# A helical minibinder on a YCII-related protein

The starting design was a helical minibinder of 78 residues, set against a YCII-related domain-containing protein from Bacillota, possibly a single domain of it.

Target sequence: MKKTYVILLEDTEKQLNRDVIARHVSHLKGFDSEGMLIICGPFEDYRGGMIILNCNSLEEAHMLAKKDPFVSEGYRSYSVRTLEVADKSNNFLG

Starting binder: GYLSKSEKQQLDEMIEVVRQSKGLSSDAIAKLENIINKLKAVKSEKEFLEVRKILRKELRKQYKKAGIEMPAFLFYGL

Structure prediction before any mutation:
């Protein structure tokens, strides 16, 4: 069964700064260079964002989320959802 | 207001980054500055999200038009 992992980021009371933003962007580029980044971005209509990864397990997704400077330094809280992929190859799970 | 003093100070920092962006026209800077000032004055989360949406759209438009890379701080900063 094809799975992806959705990291949901939520604002905390700690305000971002230029330095941590630059390090977060570098963190995202690391996912892309390793071929595991499916998509990411901030939400338009909600204070938060998401990072969708093609990594090997839920445990790995949690570990990778915690390495994000936004998370490890307390600027964002996070949660992870395991997404079972519905697409044409599995008839959208129907 | 909805935004804290420190959040408003960060928006003032965003205005300064826009002003220092070589390649933006004075008209582009004025448009962006006006929207950022509106964002400082929002009174609710709903209004914040509406004005931030307008700001993000205008930021992408102006930096693309100028052919320069938008600093990540302007998009991620609030």
């Amino acid at each position: 069964m094809k799975k992806t992992y959705v990291i949901l980021l939520e604002d905390t009371e700690k305000q971002l700064n230029r330095d941590v933003i630059a390090r977060h962007v570098s963190h995202l580029k690391g996912f892309d260079s390793e071929g595991m980044l499916i998509i990411c971005g901030p939400f338009e209509d909600y204070r938060g964002g998401m990072i969708i990864l093609n990594c090997n397990s839920l445990e790995e997704a949690h570990m990778l989320a915690k390495k994000d400077p936004f998370v490890s330094e307390g600027y964002r809280s996070y949660s992870v959802r395991t997404l079972e992929v519905a697409d044409k190859s599995n008839n959208f799970l129907g | 207001g909805y935004l804290s003093k420190s959040e408003k100070q960060q928006l003032d920092e965003m205005i300064e980054v826009v002003r220092q962006s070589k390649g933006l026209s004075s008209d582009a800077i004025a448009k962006l500055e006006n929207i950022i000032n509106k964002l400082k004055a929002v009174k609710s989360e709903k209004e914040f999200l509406e004005v931030r949406k307008i700001l993000r759209k205008e930021l992408r438009k102006q930096y693309k038009k100028a052919g320069i890379e938008m600093p990540a701080f302007l998009f991620y900063g609030l």

The structures and binding effects described here were all computed, and would need confirming by experiment.

Binder helix 1 lay beside the target's Gln15 and Arg18, with Glu7 reaching to target Arg47. Helix 3 followed the target from Pro42 to Arg47, where binder Arg52 and Arg56 hydrogen-bonded to the backbone, Phe48 and Leu49 packed against the loop, and Lys53 paired with target Glu44. Helix 4 presented Phe73, Phe75 and Tyr76 to a largely hydrophobic patch that included the target's Ile21, His24, Val25 and Pro42.

Each variant was built on, and compared with, the best design so far, which I call the template.

## The hydrophobic patch and its charged rim

With R52M and Y76R engineered into the binder, the target was predicted to find it a far looser partner. Binder Arg52 had hydrogen-bonded to the backbone of target Phe43 and Tyr46, which a methionine side chain cannot do, and Tyr76 had rested on target Ile21, His24 and Val25, a poor setting for a charge. Either change could have been responsible. The variant had no reliable docking arrangement, and the starting design remained the template.

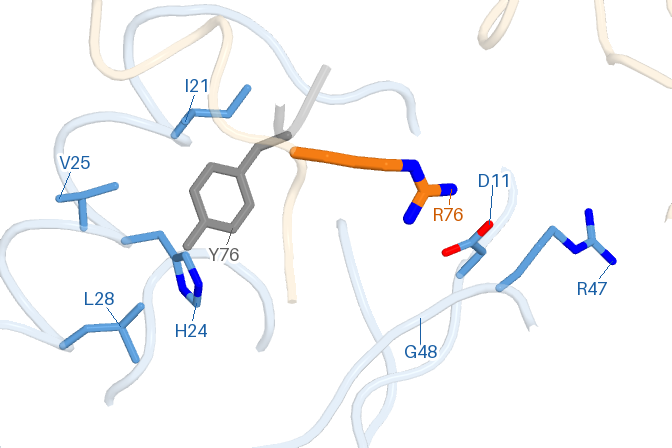
Y76R near target Ile21, His24, Val25 and Leu28, with the old side chain in gray, the new one in orange and target residues in blue. Each close-up shows one of several predicted models, with close polar atoms joined by dashes; only those that persist from model to model count as bonds in the text.

V17E, by the prediction, left the binder holding the target more tightly. Val17, on helix 1, had only grazed target Arg18, whereas the glutamate formed a salt bridge with it. Binder Tyr76 also picked up contact with target Pro42. The added charge pair was the likeliest source of the gain, and this variant became the template.

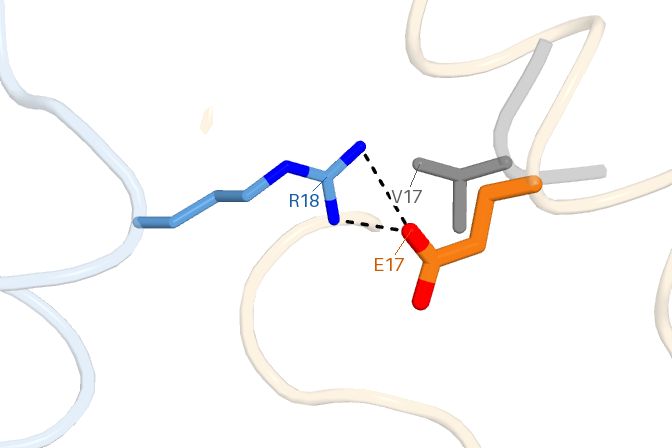
V17E beside target Arg18.

## Around the target's Arg47

The variant carrying F48N and L78D was computed to bind far more weakly than the template. Binder Phe48 had packed against target Arg47, and the terminal Leu78 had just brushed it. Both substitutions traded a hydrophobic side chain for a small polar one, and no convincing complex emerged. I suspect the loss of the ring, which had the closer contact, but the pair did not separate the two.

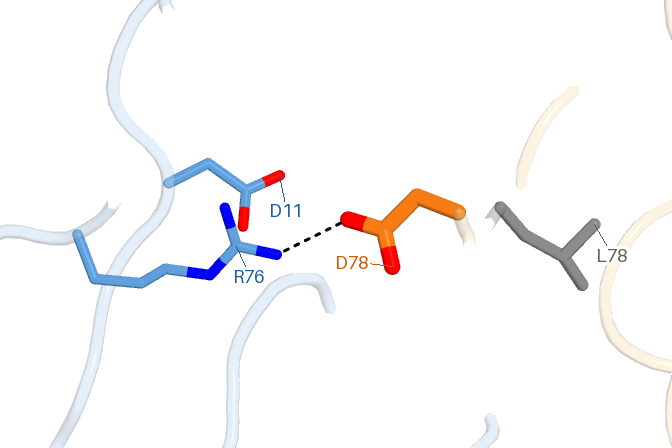
L78D with target Asp11 and Arg76.

E45F together with R56V appeared to hurt predicted binding badly. On helix 3, Glu45 had been in marginal contact with target Arg47, and Arg56 had hydrogen-bonded to the backbone of target Phe43. The substitutions removed an acid near a positive charge and a long hydrogen-bond donor, and the binder could no longer be placed with confidence. The V17E template stood.

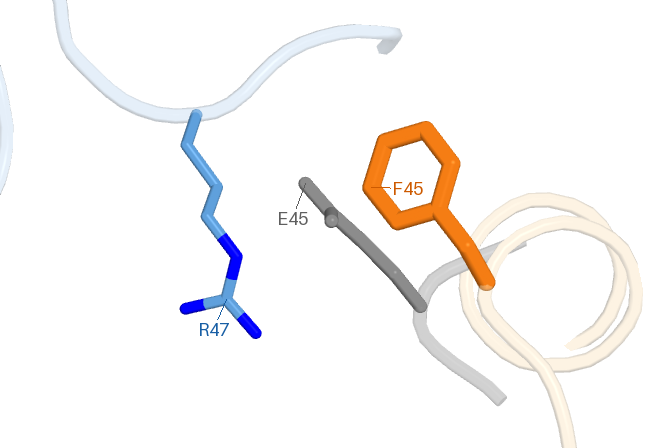
E45F next to target Arg47.

## Helix 4 and its neighbours

Introduced together, S6A and Y76L were a predicted improvement for binding. Position 6, on helix 1, hardly met target Gln15 as either serine or alanine. Leu76 kept the tyrosine's packing on target Ile21 and Pro42 but gave up Val25. The contacts did not explain the gain, though they suggested that an aromatic ring was not obligatory there. Both substitutions joined V17E in the template.

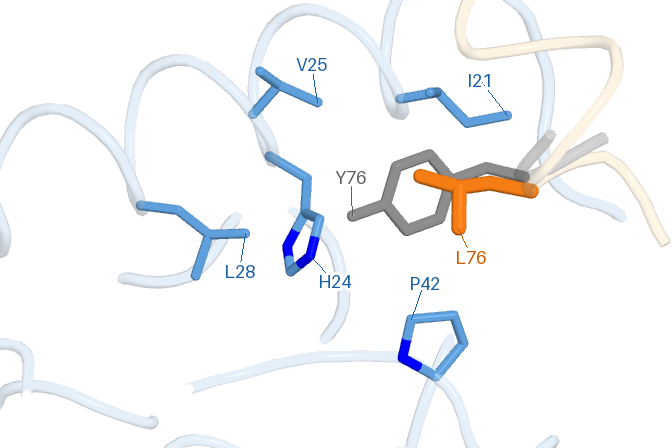
Y76L among target Ile21, His24, Val25, Leu28 and Pro42.

Against the target, the R56I and F75M form performed far worse than the template in the calculation. Binder Arg56 had bonded to the backbone of target Phe43, and Phe75 had lain on target Pro42, but neither replacement held a lasting contact. Binder Gln10 also shifted its hydrogen bond from the target's Leu16 backbone to Gln15. Releasing two adjacent target residues at once plausibly accounted for the drop.

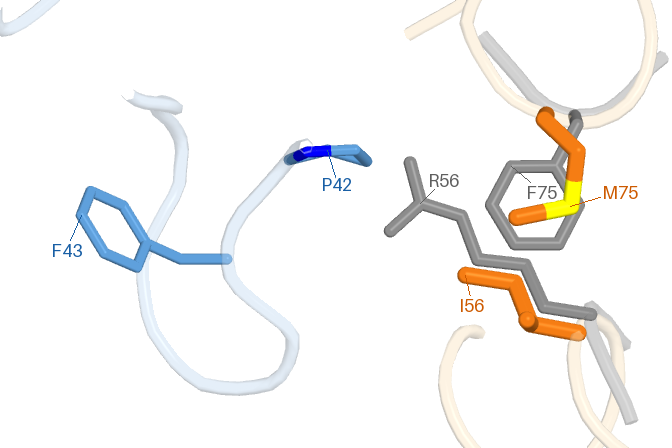
R56I and F75M with target Pro42 and Phe43.

With R56I and L76W built in, the binder was expected to be a much looser partner. Trp76 extended the leucine's contacts with target Ile21 and Pro42 to His24, Leu28, Gly41 and Phe70. Ile56, however, merely packed on target Glu44, without the arginine's bond to Phe43. Binder Arg52 exchanged its backbone bond to target Tyr46 for one to Glu44, and the template's hydrogen bonds from Tyr2 to target Arg47 and from Gln10 to target Leu16 disappeared. Whatever the larger ring offered may have been outweighed by this disturbed polar network.

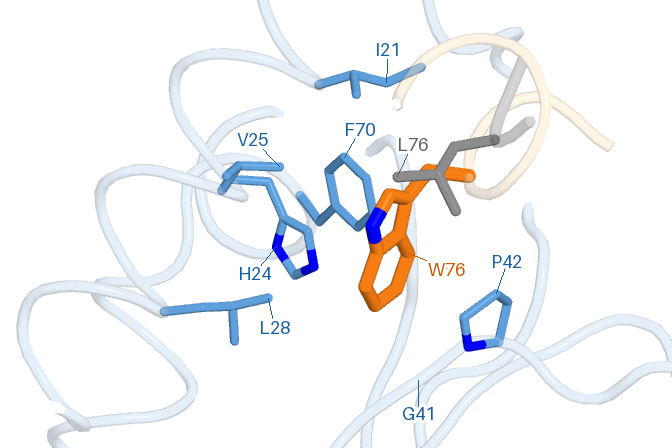
L76W among target Ile21, His24, Val25, Leu28, Gly41, Pro42 and Phe70.

F73D probably left the binder much less tightly bound, according to the modelling. In the template, Phe73 of helix 4 had packed on target Asn17 and Arg18, and with aspartate there no dependable binding mode was found. An acid near an arginine can look attractive, but this single substitution suggested that the site needed the ring's broad nonpolar surface.

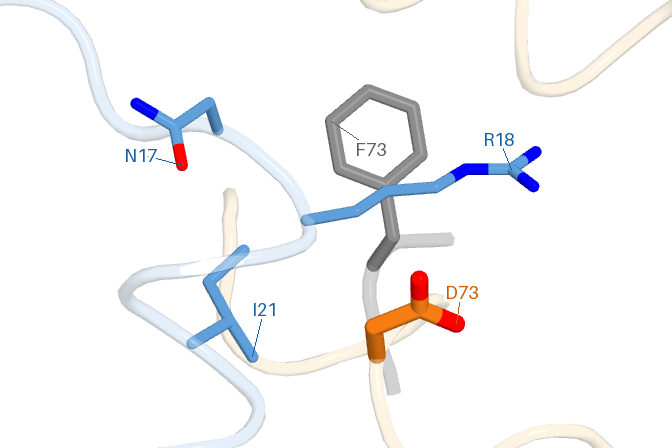
F73D near target Asn17, Arg18 and Ile21.

The variant with Y2D and L76F was predicted to bind more weakly than the template. Near the binder's N terminus, Asp2 made no persistent contact where Tyr2 had hydrogen-bonded to target Arg47, although binder Glu45 now packed and paired with that arginine. Phe76 kept target Ile21 and reached His24 and Val25, but left Pro42. With losses and gains at both sites, the cause remained open, and the template kept Tyr2 and Leu76.

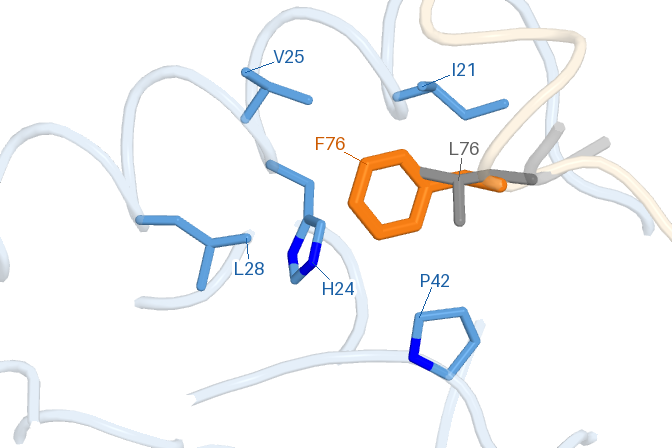
L76F among target Ile21, His24, Val25, Leu28 and Pro42.

## The Phe43–Arg47 loop and its flanks

F48E with L49N seemed to do heavy damage to computed binding. These neighbours on helix 3 had covered the target loop, Phe48 on Arg47 and Leu49 on Asp45 and Tyr46. Once both were polar, the binder had no well-defined position. Glutamate could in principle pair with the arginine, but charge complementarity apparently did not make up for the lost packing.

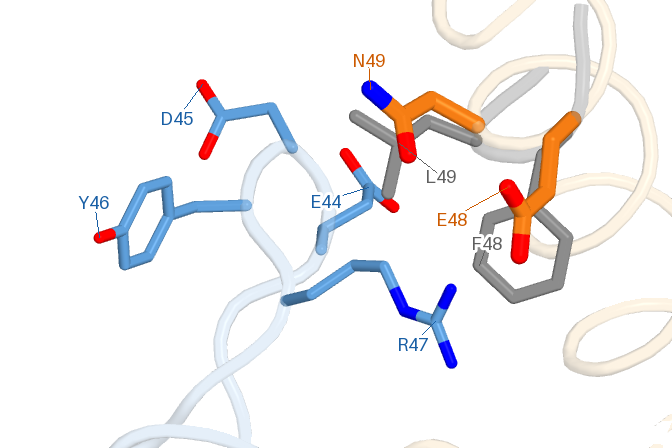
L49N and F48E, laid onto the earlier design's pose, with target Glu44, Asp45, Tyr46 and Arg47.

Introduced alone, R52K was a large predicted setback. The arginine had hydrogen-bonded to the backbone of target Phe43 and Tyr46, while the lysine only skimmed those residues and Arg47. Binder Lys53 lost its salt bridge to target Glu44, and Tyr2 its bond to target Arg47, which binder Glu45 engaged instead. In this template, the shorter side chain with its single amino group seemed unable to hold the loop as the guanidinium had.

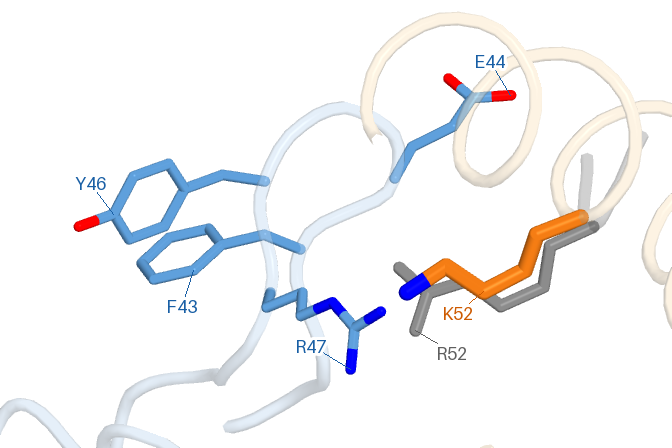
R52K beside target Phe43, Glu44, Tyr46 and Arg47.

The L49V and L76F form was modelled as performing far worse than the template. Val49 still touched target Asp45 but no longer reached Tyr46. Phe76 packed on target Ile21 and Pro42, as leucine had, and binder Glu45 gained packing on target Arg47. The lost tyrosine contact was the visible deficit, but Phe76 had now appeared in two poorer variants and could not be cleared.

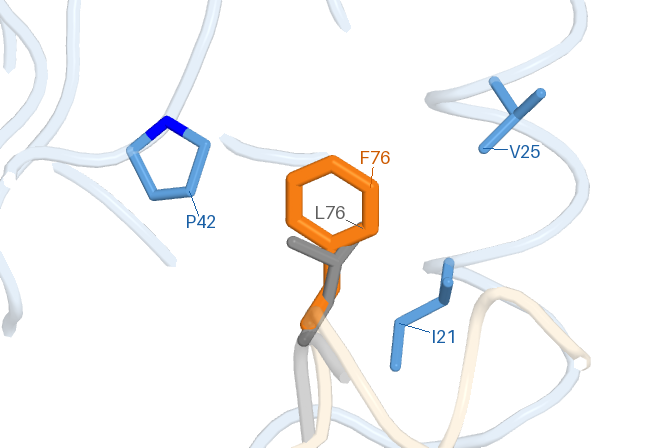
L76F with target Ile21, Val25 and Pro42.

Given Y2H and E17A, the binder was predicted to become a far looser partner. Tyr2 had hydrogen-bonded to target Arg47 and Glu17 had paired with target Arg18, and without them the complex could not be modelled reliably. Alanine cannot form the salt bridge, which fitted the earlier benefit of V17E, though the histidine may have contributed too.

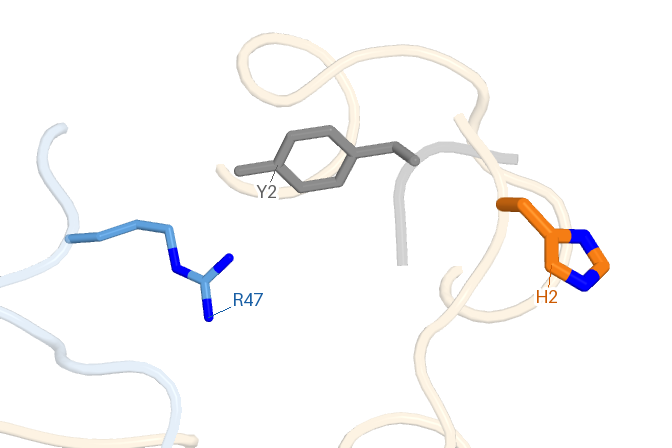
Y2H, laid onto the earlier design's pose, beside target Arg47.

A6E and F48W most likely left the binder holding on far less tightly, by the computed estimate. Binder Ala6 had scarcely touched target Gln15, while Phe48 had packed on target Arg47. No trustworthy arrangement resulted. Tryptophan preserved the aromatic character, so its bulk may have been a problem, but the new charge on helix 1 could not be excluded.

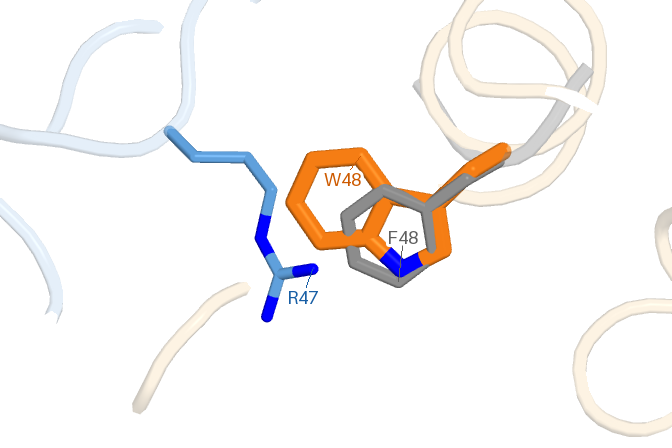
F48W, laid onto the earlier design's pose, against target Arg47.

The L49Q and L78M variant was calculated to bind much more weakly than the template. Binder Leu49 had packed on target Asp45 and Tyr46, whereas Leu78 had only glancing contact with target Gln15 and Arg47. The variant's placement was too uncertain to read new contacts from. A polar residue at 49 seemed the likelier cause, in line with the L49N pair, and the template stayed unchanged.

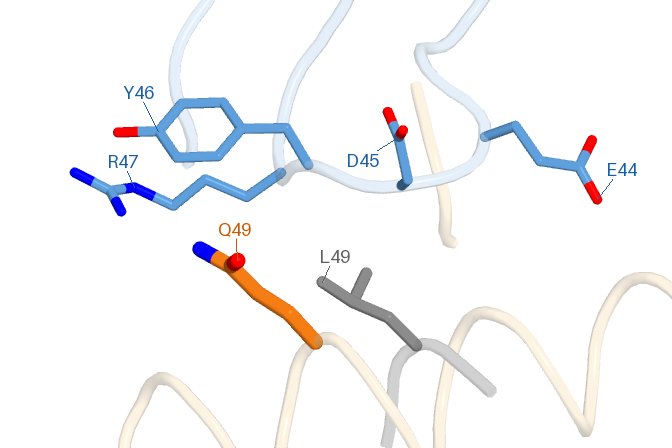
L49Q with target Glu44, Asp45, Tyr46 and Arg47.

R52K combined with L76W appeared to help predicted binding. Trp76 went beyond the leucine's contacts with target Ile21 and Pro42 to cover His24, Val25, Leu28, Gly41 and Phe70, and Lys52 now kept the backbone hydrogen bonds to target Phe43 and Tyr46. Binder Glu45 packed and paired with target Arg47 as Tyr2 and Glu7 lost their polar links to it. Glu7 settled on target Gln15, and Leu49 left target Asp45.

Since R52K alone had fared so poorly, the tryptophan made the difference in this background, perhaps by seating the binder where lysine could reach the backbone. It had not rescued R56I, so its benefit depended on context. This variant became the template.

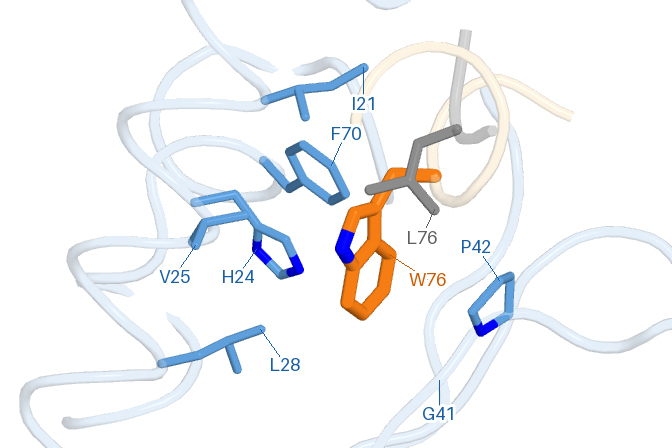
L76W within the patch of target Ile21, His24, Val25, Leu28, Gly41, Pro42 and Phe70.

## The resulting complex

That last variant was the best overall, with a confidently modelled interface and far better predicted binding than the start. It differed from the starting design by S6A, V17E, R52K and Y76W.

Final binder: GYLSKAEKQQLDEMIEEVRQSKGLSSDAIAKLENIINKLKAVKSEKEFLEVKKILRKELRKQYKKAGIEMPAFLFWGL

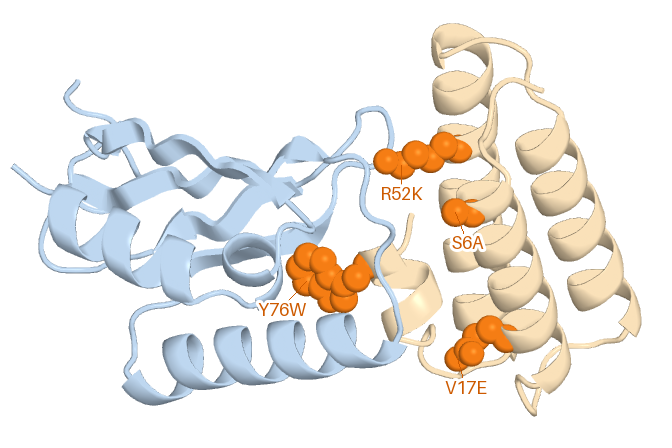
The whole final complex, with the target in pale blue, the binder in pale orange and the side chains that differ from the start as orange spheres.

## What this target wants

The predictions favored a hydrophobic residue at binder position 76, in the patch around target Ile21 and Pro42. Tryptophan covered it most fully and leucine was workable, while arginine and phenylalanine appeared only in poorer pairs. Alongside it, they favored keeping Phe73 on target Asn17 and Arg18 and, less certainly, Phe75 on Pro42. Glutamate at 17, joining Glu13 on target Arg18, was the one gain from a lone substitution.

Along the target loop, they favored a long, basic hydrogen-bond donor at 52 for the Phe43 and Tyr46 backbone, with lysine succeeding only alongside Trp76. They also favored Arg56 by target Pro42 and Glu44, Phe48 on Arg47 and Leu49 on Tyr46, although these three were only ever changed in pairs. In the final model, binder Glu45 and Arg60 complemented the charges of target Arg47 and Glu44.

The changes to avoid, on these predictions, were short branched residues at 56, shorter or polar ones at 49, replacements for Phe48, and an acid at 73. Added charge paid where it supplied a missing contact, and fared badly wherever it displaced established hydrophobic packing.